The site on this GNAT family acetyltransferase from Gammaproteobacteria is a largely helical surface where nonpolar side chains lie among charged ones. A binder has to displace water from the first kind without leaving the second buried and unpaired.

The target sequence is: MEKSLNEIRVEYICVNYQSDITYLGQKAFDCGNHVINRYVRSSLKSNVANGNCVAKALIDAETGELLGVCSFTGYSLAKSRLSGVLSGSMPSDLSVIRLVMLGVSVKHQKKGYGHILMREFLEHAIKVHQVMPIKGIFLDADPDAVAFYILLGFVELGTPASNGTTPMFLKIQDLLAAIPY

The starting design, a 68-residue minibinder, is: MKRLDFKFSDEDVERLKADGYSDPEIALMLLQSGDYEKVAELVKSSDQPAEVIKVSILYLFDGGFADN

A model of the two together, with the target as the first chain:
């Protein structure tokens, strides 16, 4: 008798996105969000090639299909935007990492891939902090993702913008404190 | 998102508190059922928000989430 393998099988490989590779399905990528779709289809490759961001991709281990992707970059955030969140003596502009976008193909949703990308991103952010200190992680959250970021310890920096997104921030020290040795 | 549509009611959460479960323990139960909205509410209302957040981050790192 065999166990169910669908929850313990390795279905994917997480890779650093390479701009000189054409990933299967990228040109028709559809995560259900038009802004993210256009970014992945039309902007991601050139932004990585030009050194404007780094990206991580989930690739189907058997087919090579692009399952999901996130991109992030170093970002300078005015300290006034973090009033009440950070304390102590600080320069006027703070080094953070911005999660620019994260998308999972609608064909492959409900398999935890978005959460895998988030974990990979947070691990990357911790490693960056070990080499060169950052204050934390900044993102603009879609309305349906705000609760998810709150439960991870992100705080809202203001009310939603006109496009509906909410600026949110996670202090690096709160992330580090949550992960014991 | 396709998952079992099961969510804890506010009454269920209050019953768990009355039975002596801590906010971090309740948070884990909510995470396992996919009630992320209630976990976020618990982060905002708890007298132990850091401990609830720690549960959520560890759940993510252990690969516990089924939905985005």

All structures and effects on binding here are computed, presumably sensible estimates rather than measurements. Each trial mutates the running best and is compared with it. Mutations are always in the binder, and residues numbered above 100 belong to the target.

## Trial 1: Three loop positions

R3K+F8Y+D47S comes out about level with the starting design in the prediction and is not kept. All three positions lie in loops, and neither the old nor the new side chains make steady contact with the target, which fits the lack of effect.

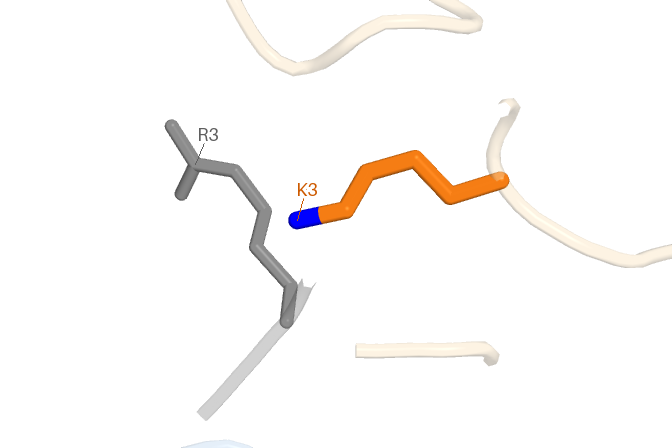
R3K, with the old binder laid onto the new pose, has its old side chain in gray and its new one in orange; target residues, blue in close-ups, are too distant to be drawn. These views use one predicted model apiece and draw its polar contacts as dashes; the text counts only contacts that most of the models share.

## Trial 2: A charge reversal and an isomer

K44E+I53L is a far poorer predicted binder. In the running best, K44 on helix 3 lies against target I150 and forms a salt bridge with E156, while I53 on helix 4 covers target G153. Glutamate would put like charges together, and leucine moves the side chain's branch point where the binder meets bare glycine backbone. Either could hurt, but the variant cannot be placed reliably, so its contacts are unknown.

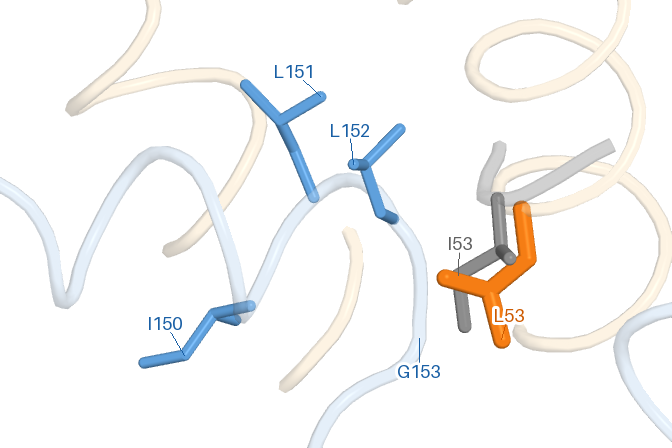
I53L is shown with target I150, L151, L152 and G153.

## Trial 3: Exchanging hydrophobic shapes

V39Y+L60F+F61I+F65L falls far behind in the prediction. Binder V39 normally rests on target L151, and loop residue F65 has no steady partner. On helix 4, L60 fits among target H115, M118, R119 and L152, while F61 meets R119, L122, E123 and I179. The replacements remain largely hydrophobic, yet no convincing complex emerges. Shape probably matters here, although no single mutation can be blamed.

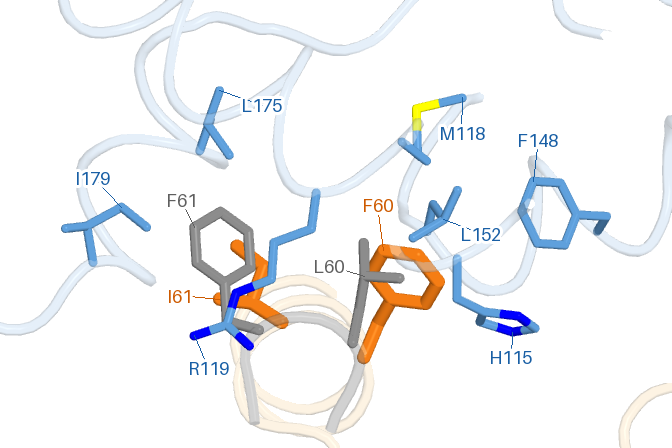
L60F and F61I are shown with target H115, M118, R119, F148, L152, L175 and I179.

## Trial 4: Redistributing polarity

With A40N+K54L+F61N, the design is a much poorer predicted binder. Binder A40 had fitted against target A147 and I150, and K54 against A178; where the new residues sit is uncertain. Asparagine at 40 would bring an amide into a close nonpolar contact, and at 61 it would give up the ring covering target L122 and I179. Burying amides without hydrogen-bond partners is costly, which may contribute.

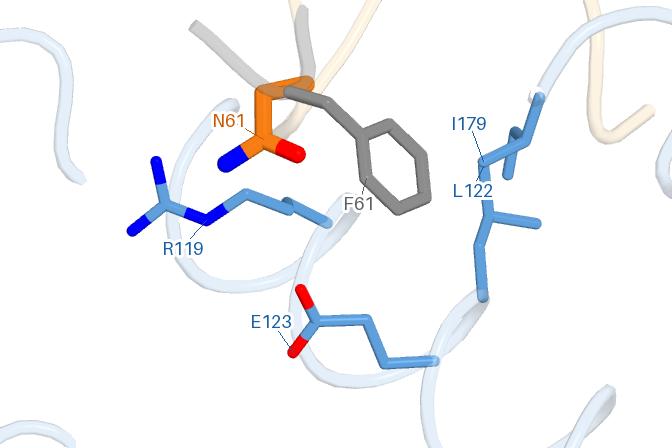
F61N, with the variant laid onto the earlier design's pose, is shown beside target R119, L122, E123 and I179.

## Trial 5: Threonine and proline in helix 4

The prediction puts I53T+S56P far behind. Binder S56 both touches target L151 and hydrogen-bonds to its backbone. Proline has no hydroxyl to offer and tends to distort a helix, while threonine at 53 leaves less nonpolar surface for target G153. Both explanations are inferences from the old contacts, since the variant has no well-defined binding mode.

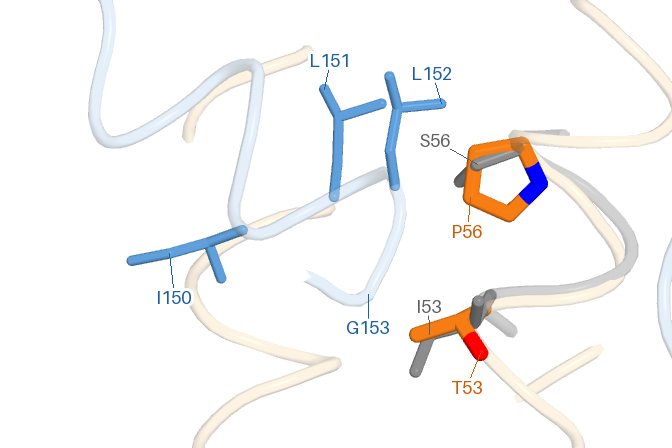
I53T and S56P are shown with target I150, L151, L152 and G153.

## Trial 6: Methionine at 57, tyrosine at 65

I57M+F65Y is neither a better nor a poorer predicted binder to any clear degree. On helix 4, M57 retains isoleucine's contacts with target L152, L175 and A178 and also reaches I179; Y65 finds no steady partner. The binder shifts, so that I53 gains target L152, and F61 gains M118 and a backbone hydrogen bond to R119. In exchange, L31 leaves L151, Y36 leaves H115, and S56 loses its hydrogen bond. Gains and losses appear to cancel, and the starting design stays.

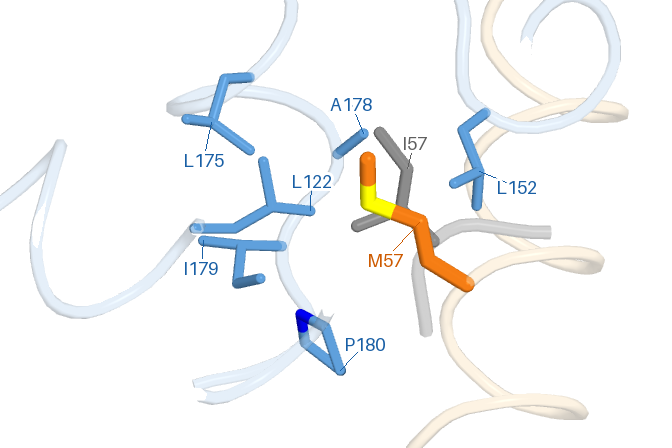
I57M is shown among target L122, L152, L175, A178, I179 and P180.

## Trial 7: Two basic residues and a threonine

E37R+S56T+F65K comes out far behind in the prediction. Binder E37 only grazes target A147 and F65 has no steady contact, so suspicion falls on position 56. Threonine keeps the hydroxyl, but its extra methyl group might crowd the approach to target L151. The added positive charge could also matter, and the modelled complex is too uncertain to separate these possibilities.

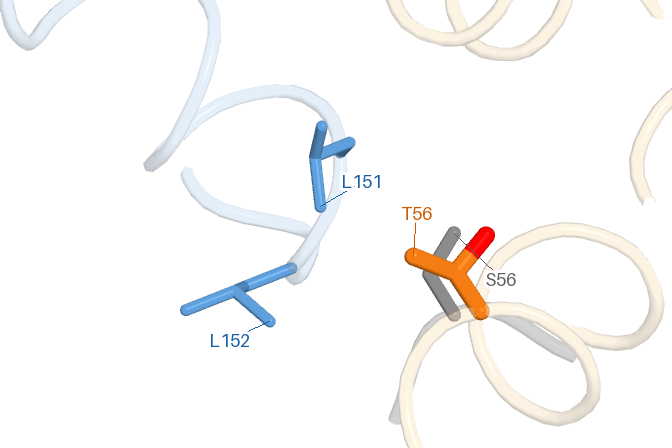
S56T is shown beside target L151 and L152.

## Trial 8: The C-terminal tail

A66E+D67N+N68Q is a better predicted binder and becomes the running best. Where A66 had no steady partner, E66 lies against target I116 and forms a salt bridge with R119. Glutamate suits this spot, offering methylene groups to the isoleucine and a carboxylate to the arginine. N67 stays free, and Q68 just brushes target K110. Elsewhere, Y36 loses target H115 and L60 loses M118. The new bridge is a plausible source of the gain, though the three mutations are not tested separately.

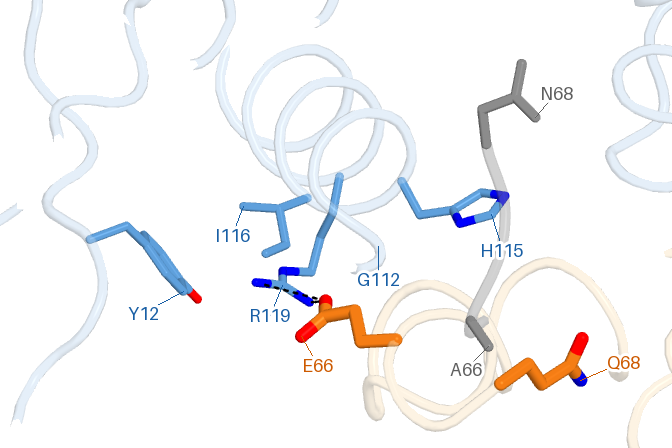
A66E and N68Q are shown with target Y12, G112, H115, I116 and R119.

## Trial 9: Glycine, methionine and lysine

V39G+L60M+E66K comes out behind the new running best in the prediction. K66 loses the contacts with target I116 and R119, as one might expect of a lysine near an arginine. G39, with no side chain, scarcely reaches target L151. M60 keeps H115 and L152 but trades R119 for M118, L122 and F148.

The whole binder also moves. Its Y36 leaves L151 for A147 and a hydrogen bond to H115, and its M1 meets target F148 as F65 loses that contact. The new interactions apparently do not repay what is lost.

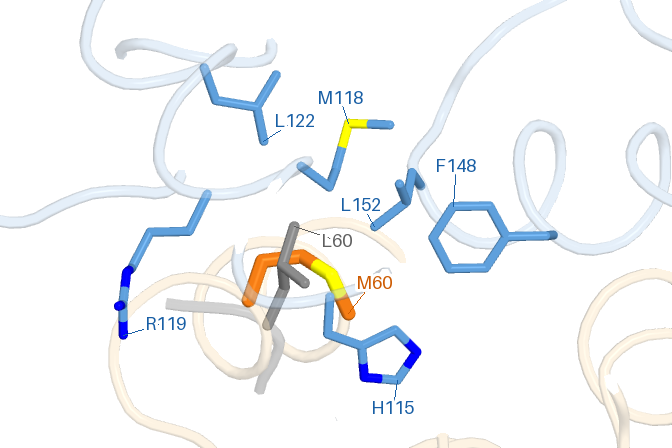
L60M is shown among target H115, M118, R119, L122, F148 and L152.

## Trial 10: Two isomers and a glutamate

K44E+I53L+L60I makes a far poorer predicted binder. To the pair from trial 2 it adds a β-branched side chain where L60 meets target H115, R119 and L152. No dependable arrangement is found for the complex. Because that pair already fared badly without L60I, we learn little about isoleucine at 60.

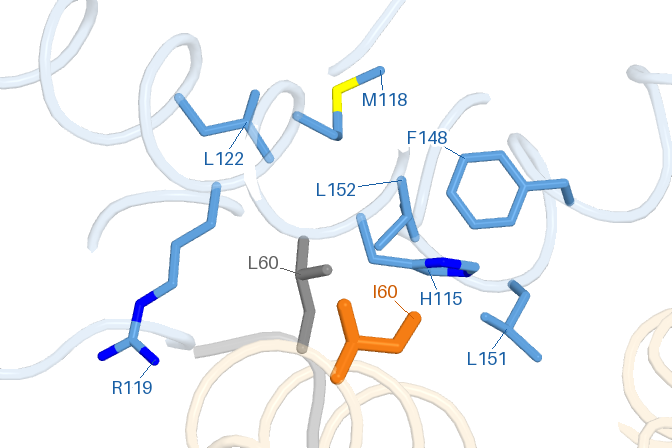
L60I is shown with target H115, M118, R119, L122, F148, L151 and L152.

## Trial 11: Helix 4 and the tail

In the prediction, K54L+F61M+E66K lands far behind. Leucine replaces the lysine lying along target A177 and A178, flexible methionine replaces the ring against L122 and I179, and K66 removes the acidic partner of R119. The new contacts cannot be read with confidence. Each of these positions has been changed in an earlier losing combination, so the cost may be shared.

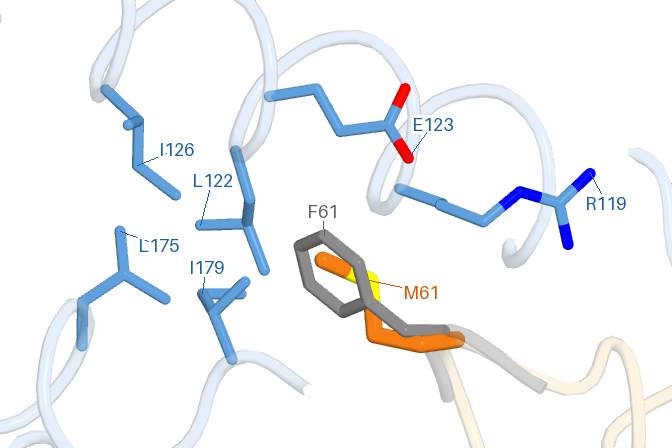
F61M is shown with target R119, L122, E123, I126, L175 and I179.

## Trial 12: Histidine at 53, valine at 66

I53H+E66V is a much poorer predicted binder. H53 still covers target G153 and additionally reaches L152 and D174, while V66 keeps the contact with I116 but cannot form a salt bridge with R119. The lost bridge, the cost of partly burying a polar imidazole, or both could explain the drop. Touching more of the target need not mean fitting it better.

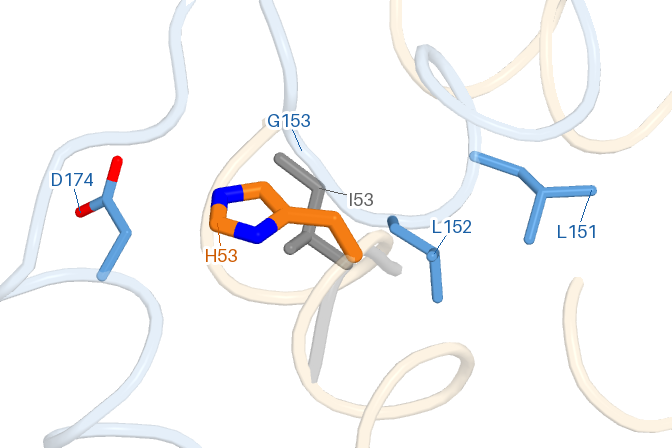
I53H is shown beside target L151, L152, G153 and D174.

## Trial 13: Across helices 3 and 4

A40S+K54H+S56T+F61W ends up far behind in the prediction. Serine adds polarity where A40 meets target A147 and I150, and histidine replaces the lysine chain along A177 and A178. Threonine and tryptophan add bulk at positions facing target L151 and L122, respectively. Crowding is plausible, and S56T also featured in trial 7, but without a trustworthy pose the cause remains open.

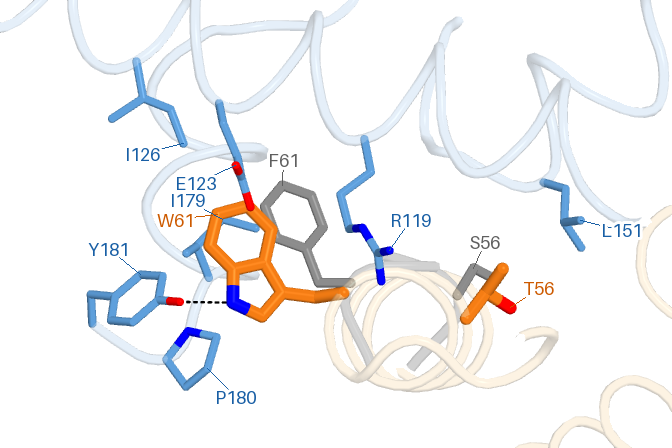
F61W and S56T are shown with target R119, E123, I126, L151, I179, P180 and Y181.

## Trial 14: Glycine at 5, isoleucine at 36

D5G+Y36I comes out ahead in the prediction, and both mutations are carried forward. On helix 3, Y36 had been resting only on target L151, whereas I36 engages A147, F148 and L151 together. Binder L60 also regains target M118. A compact aliphatic side chain seems to suit this nonpolar helix face better than a long phenol. Loop position 5 makes no steady contact before or after, though an indirect contribution from glycine cannot be excluded.

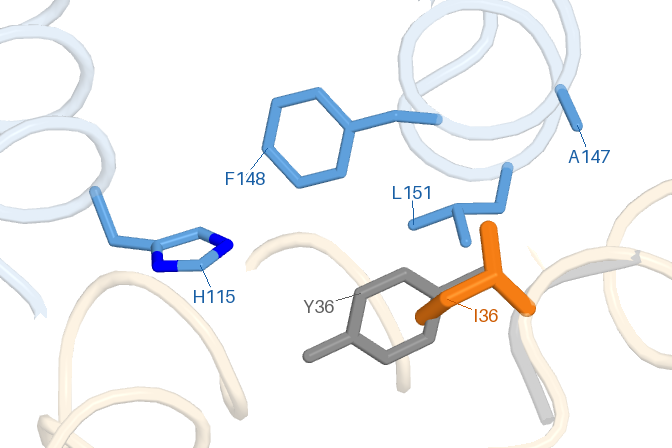
Y36I is shown with target H115, A147, F148 and L151.

## Trial 15: Polar side chains

D19E+E37K+E41R+Q68N roughly ties with the running best in the prediction and is not kept. K37 skims target A147 just as glutamate did, and the other positions remain without steady partners. Even two charge reversals on helix 3 seem to matter little when they lie at or beyond the edge of the interface.

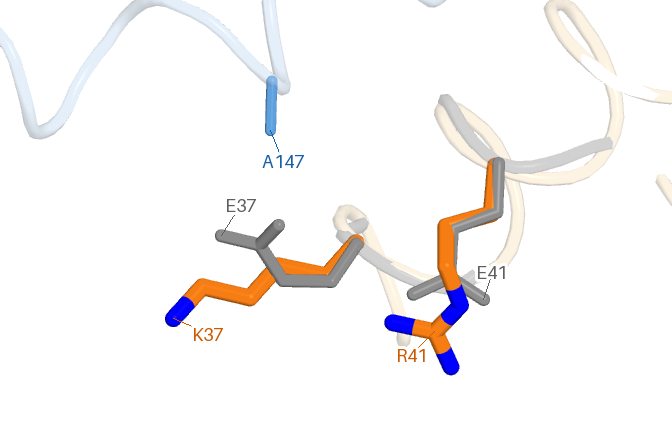
E37K and E41R are shown with target A147.

## Trial 16: Redistributing bulk

L31F+I36A+A40Y gives a far poorer predicted binder. Alanine at 36 removes most of the side chain that spans target A147, F148 and L151. Tyrosine at 40 puts a ring where a methyl group fitted against A147 and I150, and phenylalanine enlarges a helix 2 residue that lightly touches L151. A gap beside an overfilled spot would explain the result, but the variant's position on the target is unresolved.

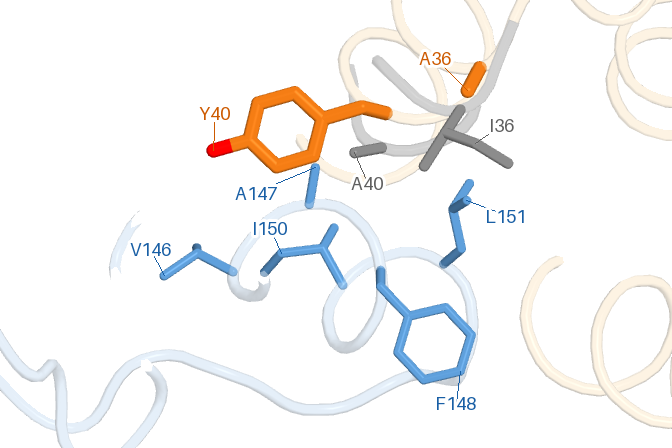
A40Y and I36A are shown with target V146, A147, F148, I150 and L151.

## Trial 17: Two positions on helix 3

E37F+K44E comes out about even in the prediction, leaving the running best unchanged. F37 settles against target A147 as I36 loses that contact. E44 still lies on target I150, but the salt bridge to E156 is gone. That bridge therefore looks dispensable here, which makes I53L the likelier problem in trials 2 and 10. The inference is tentative, since the surrounding design differs and F37 may compensate.

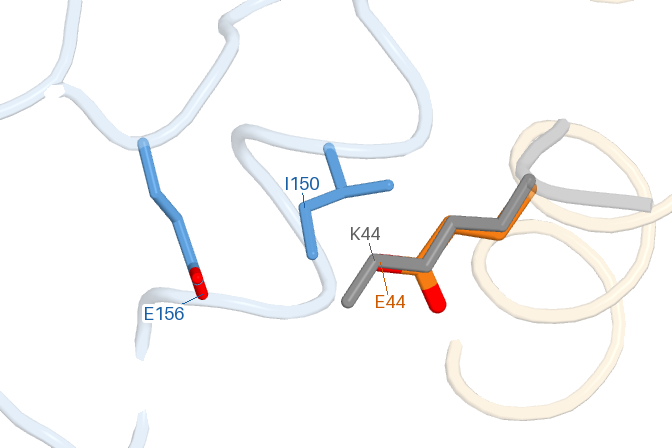
K44E is shown beside target I150 and E156.

## Trial 18: Four loop positions

F6E+F8Y+S9T+D47S is a better predicted binder and becomes the running best. None of these residues holds a steady contact with the target before or after, so the contacts do not explain the gain. F8Y and D47S made no clear difference alongside R3K in trial 1, which points loosely to F6E, S9T or the combination.

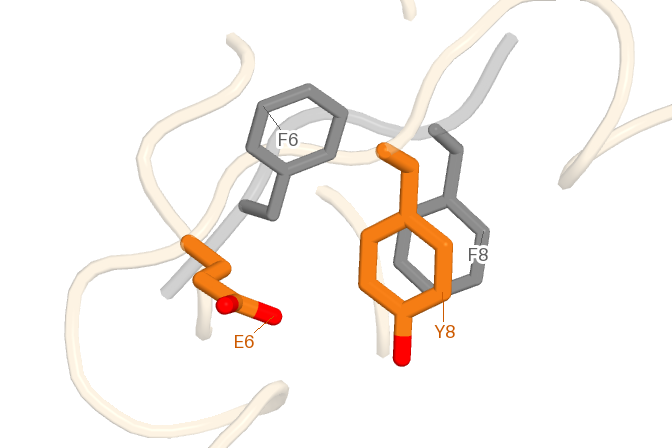
F6E and F8Y are shown, with no target residue near enough to be drawn.

## What this target wants

The overall best carries A66E+D67N+N68Q, D5G+Y36I and F6E+F8Y+S9T+D47S. It is a far better predicted binder than the start, with a confidently modelled interface.

Its sequence is: MKRLGEKYTDEDVERLKADGYSDPEIALMLLQSGDIEKVAELVKSSSQPAEVIKVSILYLFDGGFENQ

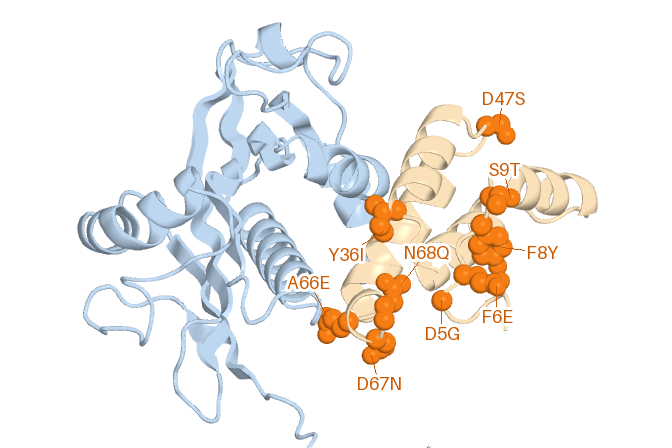
The whole final complex is shown with the target in pale blue, the binder in pale orange and the side chains that differ from the start as orange spheres.

The predictions favor a closely fitted, mostly nonpolar face built from binder helices 3 and 4. On helix 3, they favor compact aliphatic residues: I36, V39, V43 and a small A40 cover target A147, F148, I150 and L151, with help from L31 on helix 2. On helix 4, they favor isoleucine at 53 over target G153, a small serine at 56 bonding to the L151 backbone, and leucine at 60 and phenylalanine at 61 against the target helix running through H115 to E123. Position 57 appears to accept either isoleucine or methionine, while K54 and L58 extend the contact to target A177, A178 and P180.

At the rim, the predictions favor glutamate at 66 beside target R119, and seem more relaxed about charge at binder positions 37, 41 and 44. Changes to avoid include removing that glutamate, trimming 36 or 39, adding bulk or polarity at 40, and reshaping 53, 56, 60 or 61, even conservatively. These cautions all come from mutations made in combination, so each applies more firmly to the combinations tried than to any single residue.